Side-chain changes in a minibinder against a Nitrospirota glutaredoxin family protein

Target, a glutaredoxin family protein from Nitrospirota (possibly a single domain of it): MITITFYAKDGCWFCDMVEETMNGYQEKYGLEITKIDISTDEDLYDLYRFDIPVLEFEDGTTLHGRIKKQDLLAAISRNMKG

Starting design, an 86-residue minibinder: SKFEREALALVKEIARRAKIRAEKGEVNFQEAIYDEEKGKVEPMPIPADSIEEAIEIIKEKLSKETNPKVKLLYELFIKALEEVLQ

In silico complex, binder last:
Amino acid sequence: MITITFYAKDGCWFCDMVEETMNGYQEKYGLEITKIDISTDEDLYDLYRFDIPVLEFEDGTTLHGRIKKQDLLAAISRNMKG
Amino acid sequence: SKFEREALALVKEIARRAKIRAEKGEVNFQEAIYDEEKGKVEPMPIPADSIEEAIEIIKEKLSKETNPKVKLLYELFIKALEEVLQ
């Protein structure tokens, strides 16, 4: 099981794209995705509003912005070894 | 006005980040949008591969826009992006 924290906001089309990609891999890689809407917390909004989507993995790896499928898969692969 | 000050601050920050990202070869650009429901300007990812392309996208949006606040936002944004290109 691989835990991913997913920081996003409504209306963010890159956020929608990476969410779709993660959902497509969820069963195959055992992804546990926690989606957090940054608009619900002023500190999160200030921290991430220029970088969404932001993916945070348990190993401290983060991906942001225009996330490529190959980078997502690489991050998943690194976290499978734990 | 409050709107003009907030719009200017946002578009300058987006342009500053776009210049840094372009210098690093990072294709990850943003636009400024007006959220009419909340009365706020916000950053949002834009599907542009360069600052030059982002300018062209916003110019096209400007040519079709009728809301004066949104027109001003786009005008300020284009100017900010053009300044970082020099």
């Amino acid at each position: 099981m691989i835990t991913i924290t997913f920081y996003a906001k409504d209306g963010c089309w890159f956020c929608d794209m990476v969410e779709e990609t993660m959902n497509g891999y969820q069963e195959k890689y055992g992804l546990e995705i926690t989606k957090i809407d940054i608009s619900t917390d002023e500190d999160l909004y200030d921290l991430y509003r220029f970088d969404i989507p932001v993916l945070e993995f348990e190993d401290g790896t983060t991906l942001h912005g225009r996330i490529k499928k190959q980078d997502l898969l690489a991050a998943i692969s690194r976290n499978m070894k734990g | 006005s409050k709107f003009e000050r907030e719009a200017l601050a946002l578009v300058k920050e987006i342009a500053r980040r776009a210049k840094i990202r372009a210098e690093k070869g990072e294709v990850n650009f943003q636009e400024a949008i007006y959220d009419e429901e909340k009365g706020k300007v916000e950053p949002m990812p834009i599907p542009a591969d360069s600052i030059e392309e982002a300018i062209e996208i916003i110019k096209e949006k400007l040519s079709k826009e009728t809301n004066p606040k949104v027109k001003l936002l786009y005008e300020l944004f284009i100017k900010a992006l053009e300044e970082v290109l020099q």

The site centered on the target loop carrying R49, F50 and D51. In the starting design, binder L10, E13, I14 and R17 from the first helix gathered around target F50, together with Q30 from the first strand. Binder R21 and Q30 hydrogen-bonded to that phenylalanine's backbone, and R21 also formed a salt bridge with target D51. The binder's second strand and following loop ran along the target segment from K9 to F14, and binder D49 paired with target R66.

All structures and outcomes here were computed rather than measured, so each statement about binding is a prediction from a modeled interface.

Mutant 1. Grafting K38→H, E42→W and P45→I onto the starting design, the initial running best, greatly loosened its predicted grip, and no reliable pose emerged. Binder K38, in a loop, had sat near the like charge of target K9. On the second strand, E42 had formed a salt bridge with that lysine, and P45 had rested against target C12 and F14. Losing the charge pair or the proline's fit could have been costly, but the effects could not be separated.

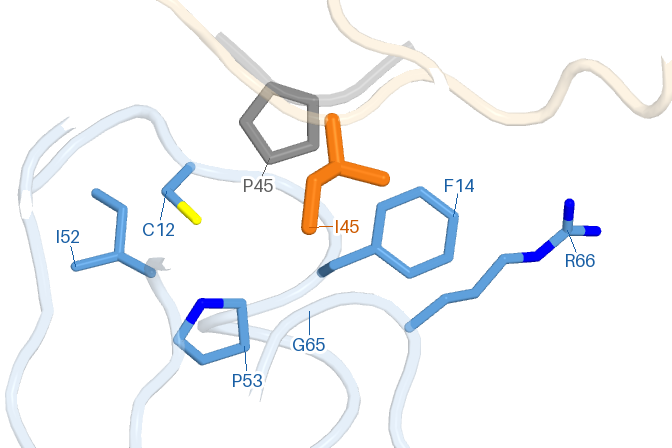
Binder P45→I near target C12, F14 and I52, with the old side chain in gray, the new one in orange and target residues in blue. In every panel, a dashed line is a polar contact in that particular model; the description keeps to bonds found in a majority of the models.

Mutant 2. The P45→E change seemed to hurt predicted binding, and the complex could not be modeled with confidence. A compact, nonpolar ring against target C12 and F14 had given way to a flexible acid, probably a poor match for that greasy surface. P45 stayed.

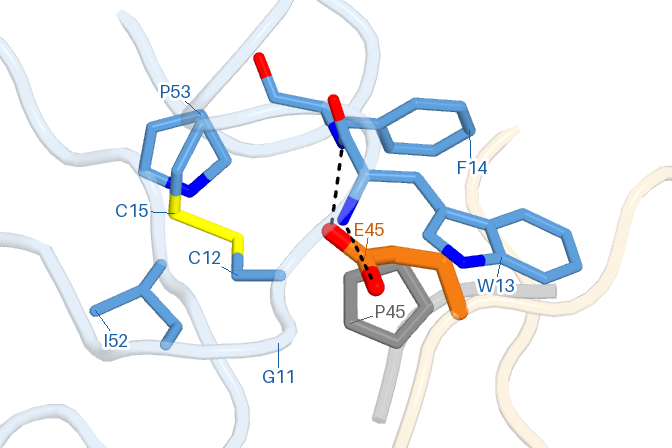
Binder P45→E beside target C12, W13, F14 and I52.

Mutant 3. With the running best as the baseline, Q30→N raised predicted affinity. On the first strand, the shorter amide still lay against target F50 but no longer hydrogen-bonded to its backbone, while binder P45 gained contact with target I52. Removing a methylene may have let the surfaces settle together better, outweighing the lost bond. This mutant became the running best.

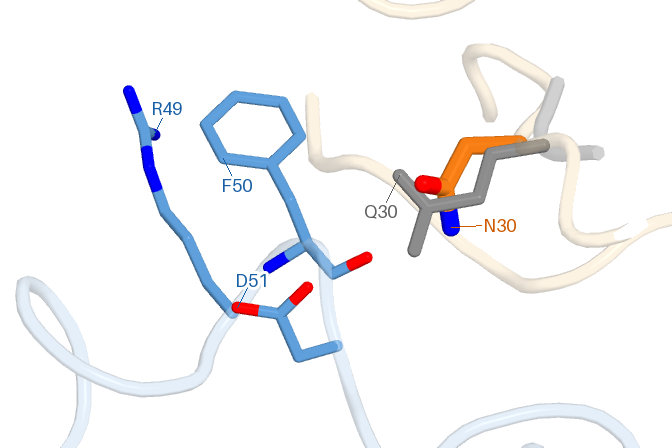
Binder Q30→N next to target R49, F50 and D51.

Mutant 4. The variant with K38→R, M44→K and A48→D was dropped, as it was predicted to bind far worse. Binder M44, on the second strand, had covered target G11 and C12, while loop residue A48 had only grazed target R66. With no credible pose, the new contacts were unknown. A lysine at 44 would have brought more positive charge toward target K9, a plausible but untested cause.

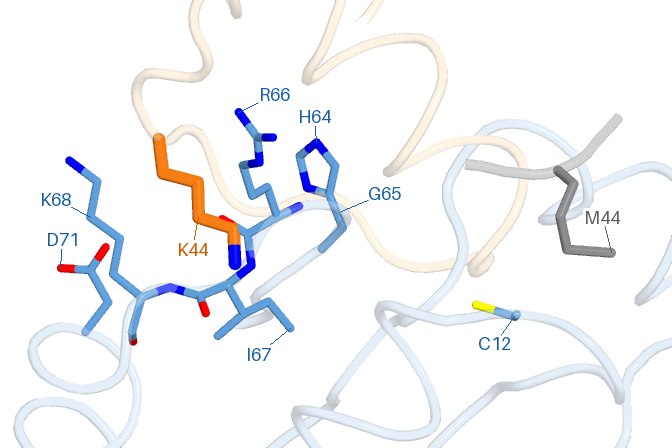
Binder M44→K, with the variant laid onto the earlier design's pose and target C12, H64, G65 and R66 among the residues drawn.

Mutant 5. With P43→L, predicted binding came out much weaker than for the running best, and the binder had no dependable placement. The proline, on the second strand, had nestled against target R49 and F50. Leucine is also nonpolar but reaches farther from the backbone, so it may have been too large for the space. It was not kept.

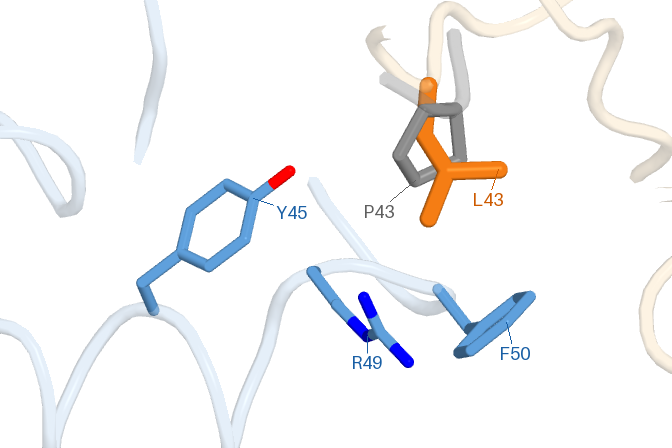
Binder P43→L facing target Y45, R49 and F50.

Mutant 6. On the matter of P47→D, predicted binding was essentially unaffected. In the running best, this loop proline touched target W13 and F14. The aspartate kept F14, lost W13 and formed a salt bridge with target R66. The new charge pair apparently just offset the lost aromatic contact, and P47 remained.

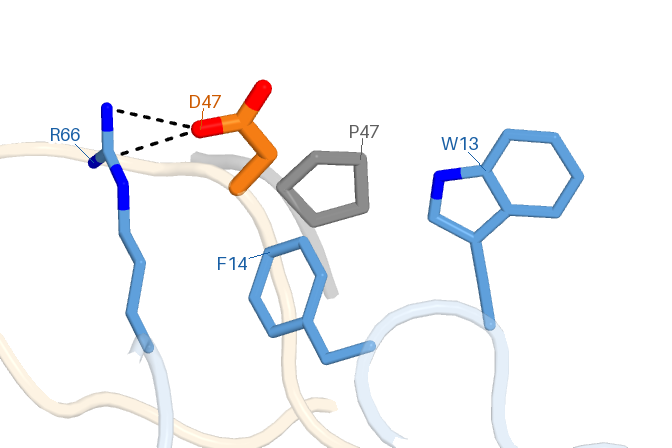
Binder P47→D among target W13, F14 and R66.

Mutant 7. Grafting I14→E, R21→N and E42→D onto the running best sharply weakened its predicted hold, leaving no trustworthy pose. The first change put an acid into the helix face covering target F50. The second removed the arginine that had reached both the F50 backbone and target D51, and the third shortened the acid paired with target K9. The helix changes looked the more disruptive chemically, though this mutant could not apportion the loss.

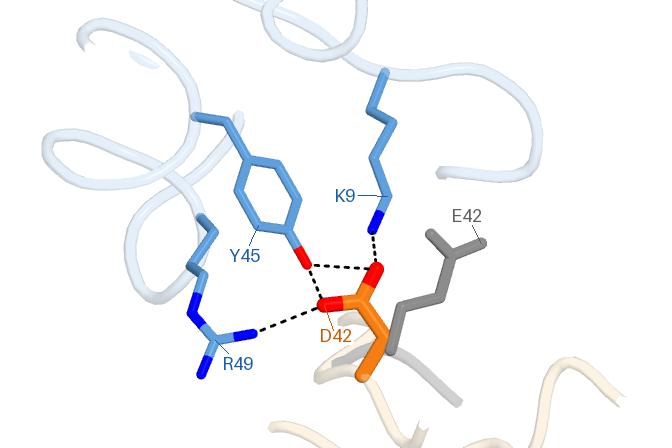
Binder E42→D near target K9, Y45 and R49.

Mutant 8. The E42→D change on its own seemed to do nothing to predicted binding. Aspartate preserved the salt bridge with target K9 and added a hydrogen bond and packing with target Y45, while binder P47 lost touch with target W13. The change was not adopted here. Its neutrality pointed to I14→E, R21→N or both as the likely trouble in mutant 7.

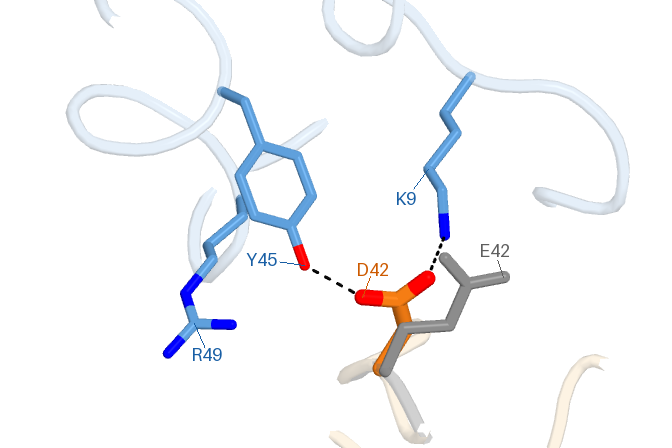
The lone binder change E42→D, shown with target K9, Y45 and R49.

Mutant 9. Measured against the running best, N28→Q, N30→F and M44→Q lowered predicted affinity. Binder N28, in the loop before the first strand, had only brushed target H64, G65 and R66; glutamine hydrogen-bonded to H64 and leaned on H64 and G65. Binder F30 touched target D51 as well as F50. However, Q44 scarcely reached the G11 and C12 that methionine had covered, and binder P45 lost target I52. The weakened packing along the second strand may have outweighed the additions. None of the changes was kept.

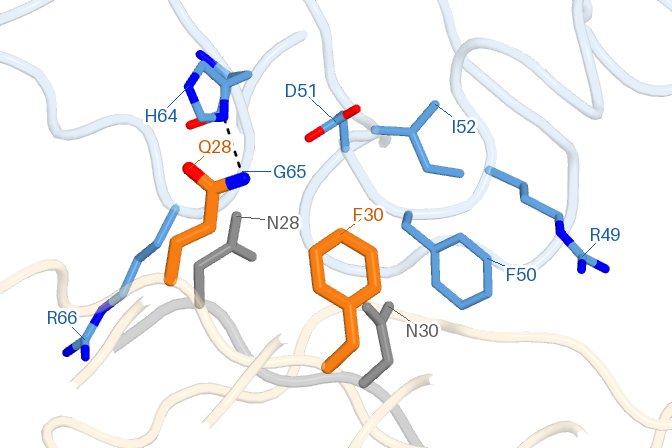
Binder N28→Q and N30→F around target F50, D51, H64 and G65.

Mutant 10. The R17→P variant was discarded, with far poorer predicted binding and no convincing pose. The arginine had lain against target F50 from within the first helix. Proline lacks a backbone NH and tends to kink helices, so it probably disturbed the whole face presented to F50.

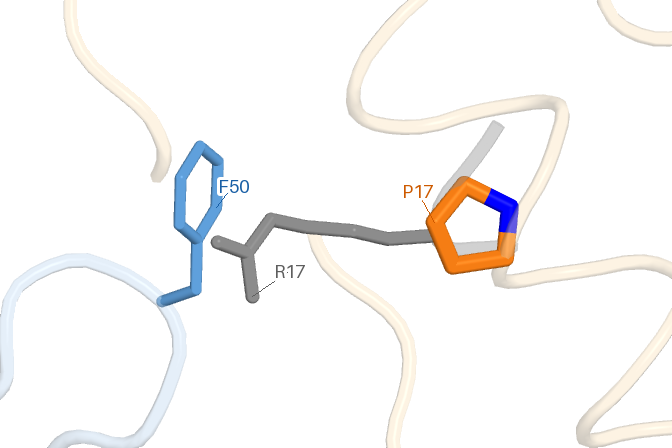
Binder R17→P opposite target F50.

Mutant 11. With R17→L, M44→Y and A48→W, modeled binding came out weaker than for the running best. Binder L17 maintained the contact with target F50. Y44 still covered target G11 and C12, added packing and a hydrogen bond with K9, and bonded to the backbone of D10. W48, like alanine, hardly met target R66. The contacts did not explain the decline, and the set was left behind.

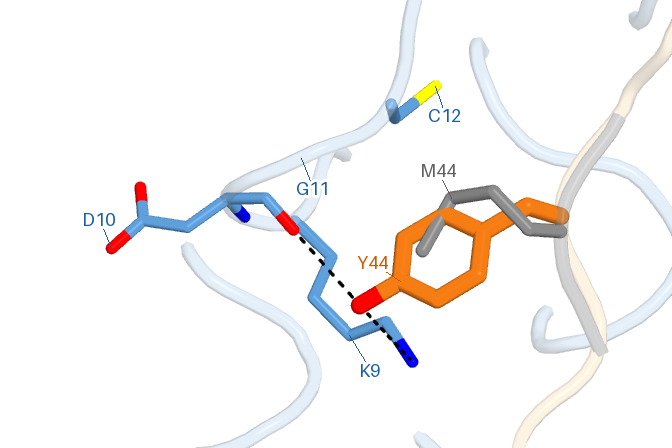
Binder M44→Y over target K9, D10, G11 and C12.

Mutant 12. As for N28→R, predicted binding was about unchanged. Where asparagine had made only glancing contact, arginine lay against target H64 and G65 and formed a salt bridge with target D51. That acid already had binder R21 as a partner, so another may have added little. The running best stood.

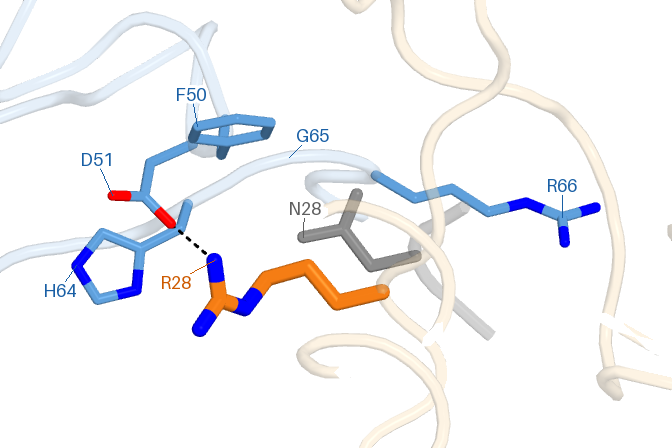
Binder N28→R near target D51, H64 and G65.

Mutant 13. Grafting R17→L, E42→D and P43→V onto the running best improved its predicted grip. Binder L17 gave target F50 a wholly nonpolar neighbor, and D42 again engaged target K9 and Y45. V43 retained the packing on target R49 and F50 and added a backbone hydrogen bond to K9. Unlike proline, valine has a backbone NH to offer, and it is shorter than the leucine of mutant 5, which may be why it fitted. Elsewhere, binder E13 gained a salt bridge with target R49, and binder E26 a hydrogen bond to target H64. No single change could be credited, and all three went into the new running best.

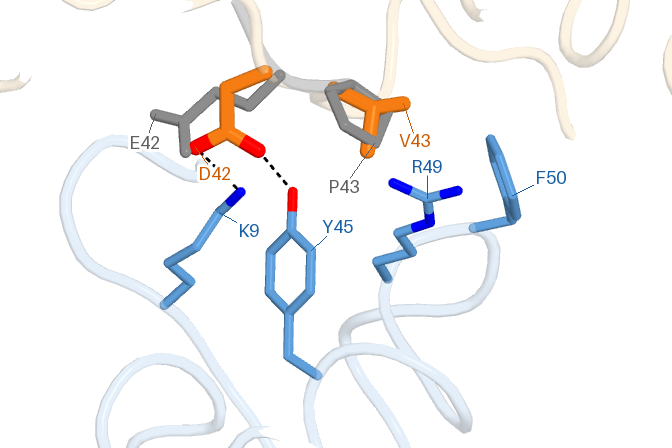
Binder P43→V and E42→D with target K9, Y45, R49 and F50.

Mutant 14. The N28→F change seemed to help predicted binding. Asparagine had merely skimmed the target, whereas the ring settled against target F14, D51, H64 and G65. The glutamine and arginine tried earlier had also reached H64 and G65, but not F14. A broad nonpolar face probably filled this gap better, although those comparisons came from an earlier background. F28 was carried forward.

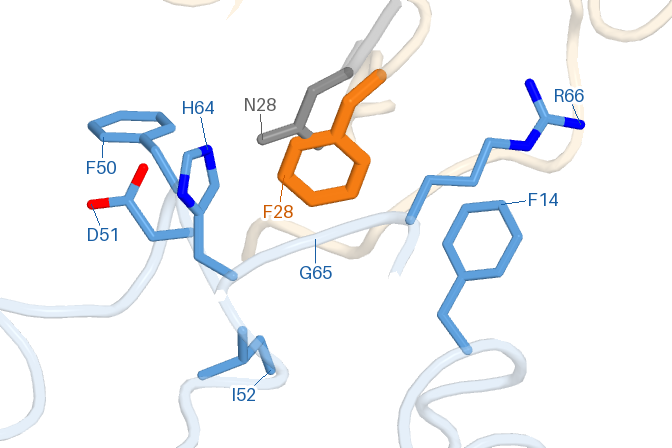
Binder N28→F amid target F14, D51, H64 and G65.

Mutant 15. Relative to the running best, R21→L, F28→P and M44→Y greatly lowered predicted affinity, and no pose could be trusted. Leucine could not reproduce the bonds from binder R21 to target D51 and the F50 backbone, and proline removed the ring just gained at 28. Tyrosine replaced a methionine that now touched target K9, G11 and C12. Since Y44 had allowed a pose in mutant 11, the other changes were the likelier causes.

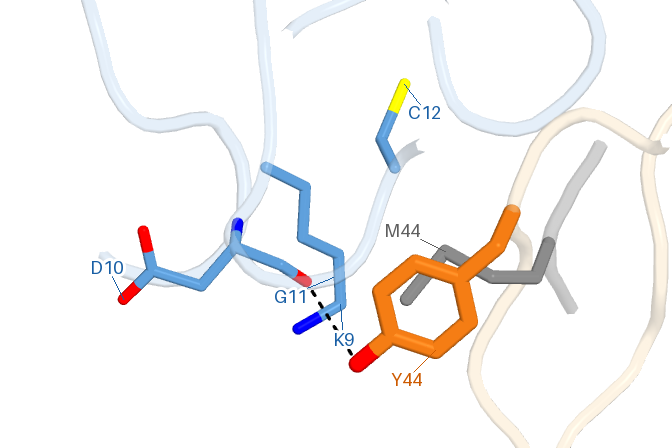
Binder M44→Y alongside target K9, D10, G11 and C12.

Mutant 16. The E26→L variant was set aside because it was predicted to bind worse. The loop glutamate had hydrogen-bonded to target H64, while leucine found no lasting contact. Binder N30 gained a bond to the target F50 backbone and binder P47 touched target F14, but these did not compensate. The result suggested that H64 was better met by a polar partner here.

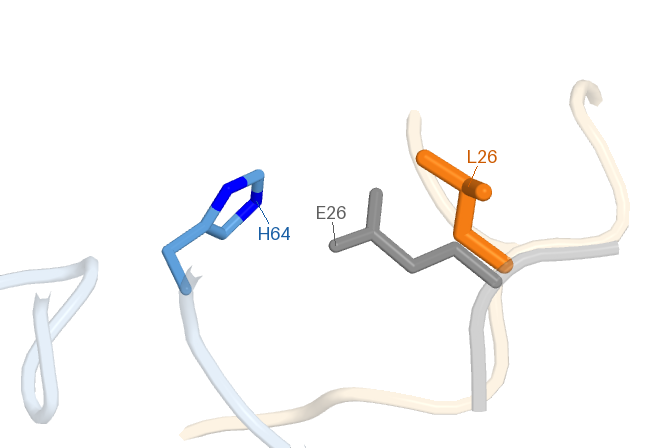
Binder E26→L near target H64.

Mutant 17. With E26→D, N30→D and P47→M, computed binding came out far weaker than for the running best. The shorter D26 lost the hydrogen bond to target H64. Binder D30 still touched target F50, but placed a charge beside the ring and near the acidic target D51. M47 added target F14 to the proline's contact with W13. Either aspartate could have contributed, though the contacts alone did not account for so large a fall. Nothing was retained.

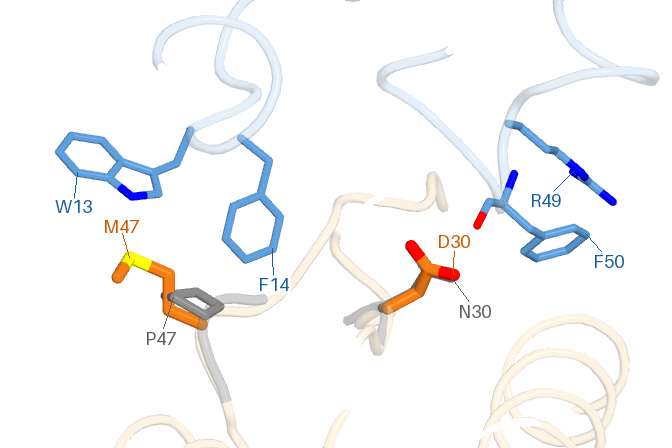
Binder P47→M and N30→D with target W13, F14, R49 and F50.

Mutant 18. In the case of E13→K, predicted binding held roughly steady. This helix residue traded a salt bridge with target R49 for a like-charge approach, yet continued to lie against target F50. The aliphatic part of the side chain apparently mattered more than its charge. E13 stayed.

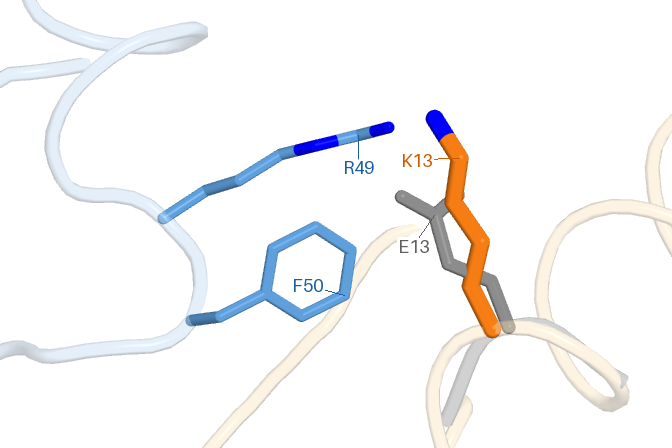
Binder E13→K beside target R49 and F50.

Mutant 19. Grafting D42→W, V43→D and D49→W onto the running best severely loosened its predicted grip, with no reliable pose. The tryptophans removed the acids paired with target K9 and R66, and D43 put a charge where valine had fitted against target R49 and F50. Any of these could have done the damage, and the mutant was rejected.

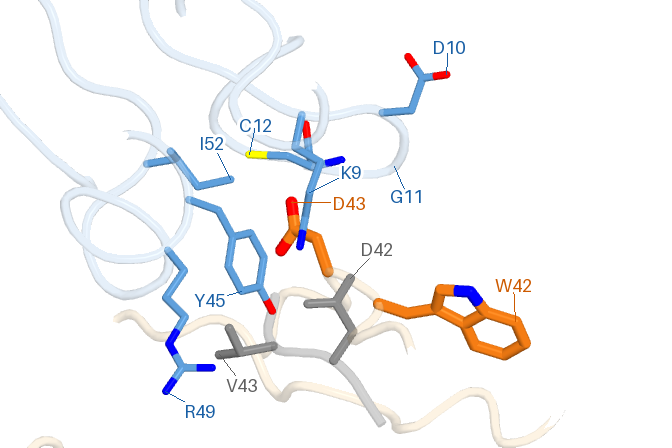
Binder V43→D and D42→W, with the variant laid onto the earlier design's pose, near target K9, Y45 and R49.

The best design overall was mutant 14, carrying R17→L, N28→F, Q30→N, E42→D and P43→V. It had a confidently modeled interface and was predicted to bind far better than the starting design.

Final sequence: SKFEREALALVKEIARLAKIRAEKGEVFFNEAIYDEEKGKVDVMPIPADSIEEAIEIIKEKLSKETNPKVKLLYELFIKALEEVLQ

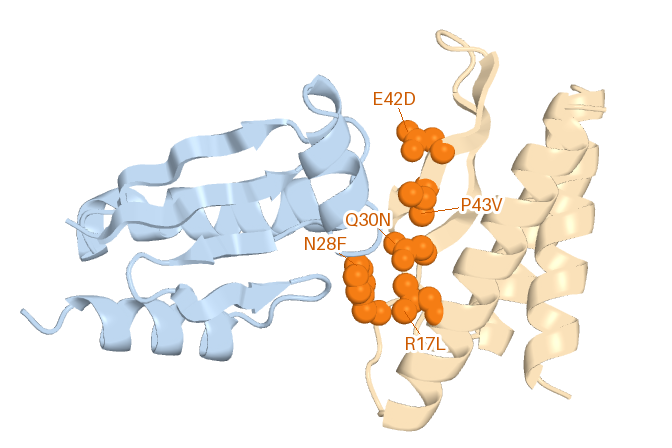
The whole final complex, with the target in pale blue, the binder in pale orange and side chains that differ from the start as orange spheres.

For this target, the predictions favored an intact helix enclosing target F50, with nonpolar binder residues at 10, 14 and 17 and either glutamate or lysine at 13. Binder R21 supplied the polar link to target D51 and the F50 backbone, though it was only ever replaced alongside other changes. The clearest single gains came from a small neutral amide at binder 30 and an aromatic ring at 28, reaching target F14, H64 and G65. Glutamate was preferred to leucine at 26, opposite target H64.

Along the binder's second strand, the favored arrangement was an acid at 42 for target K9, a compact nonpolar residue at 43, methionine at 44 over target G11 and C12, and proline at 45 against target C12, F14 and I52. Binder D49 and the backbone at 27 and 48 held target R66. The predictions argued against proline at 17, leucine at 43 and glutamate at 45, and more tentatively against acids at 14, 30 or 43 and tryptophan in place of the paired acids. Extra salt bridges from binder 28 or 47 brought no predicted gain, so close, well-sized packing appeared to be worth more than added charge pairs.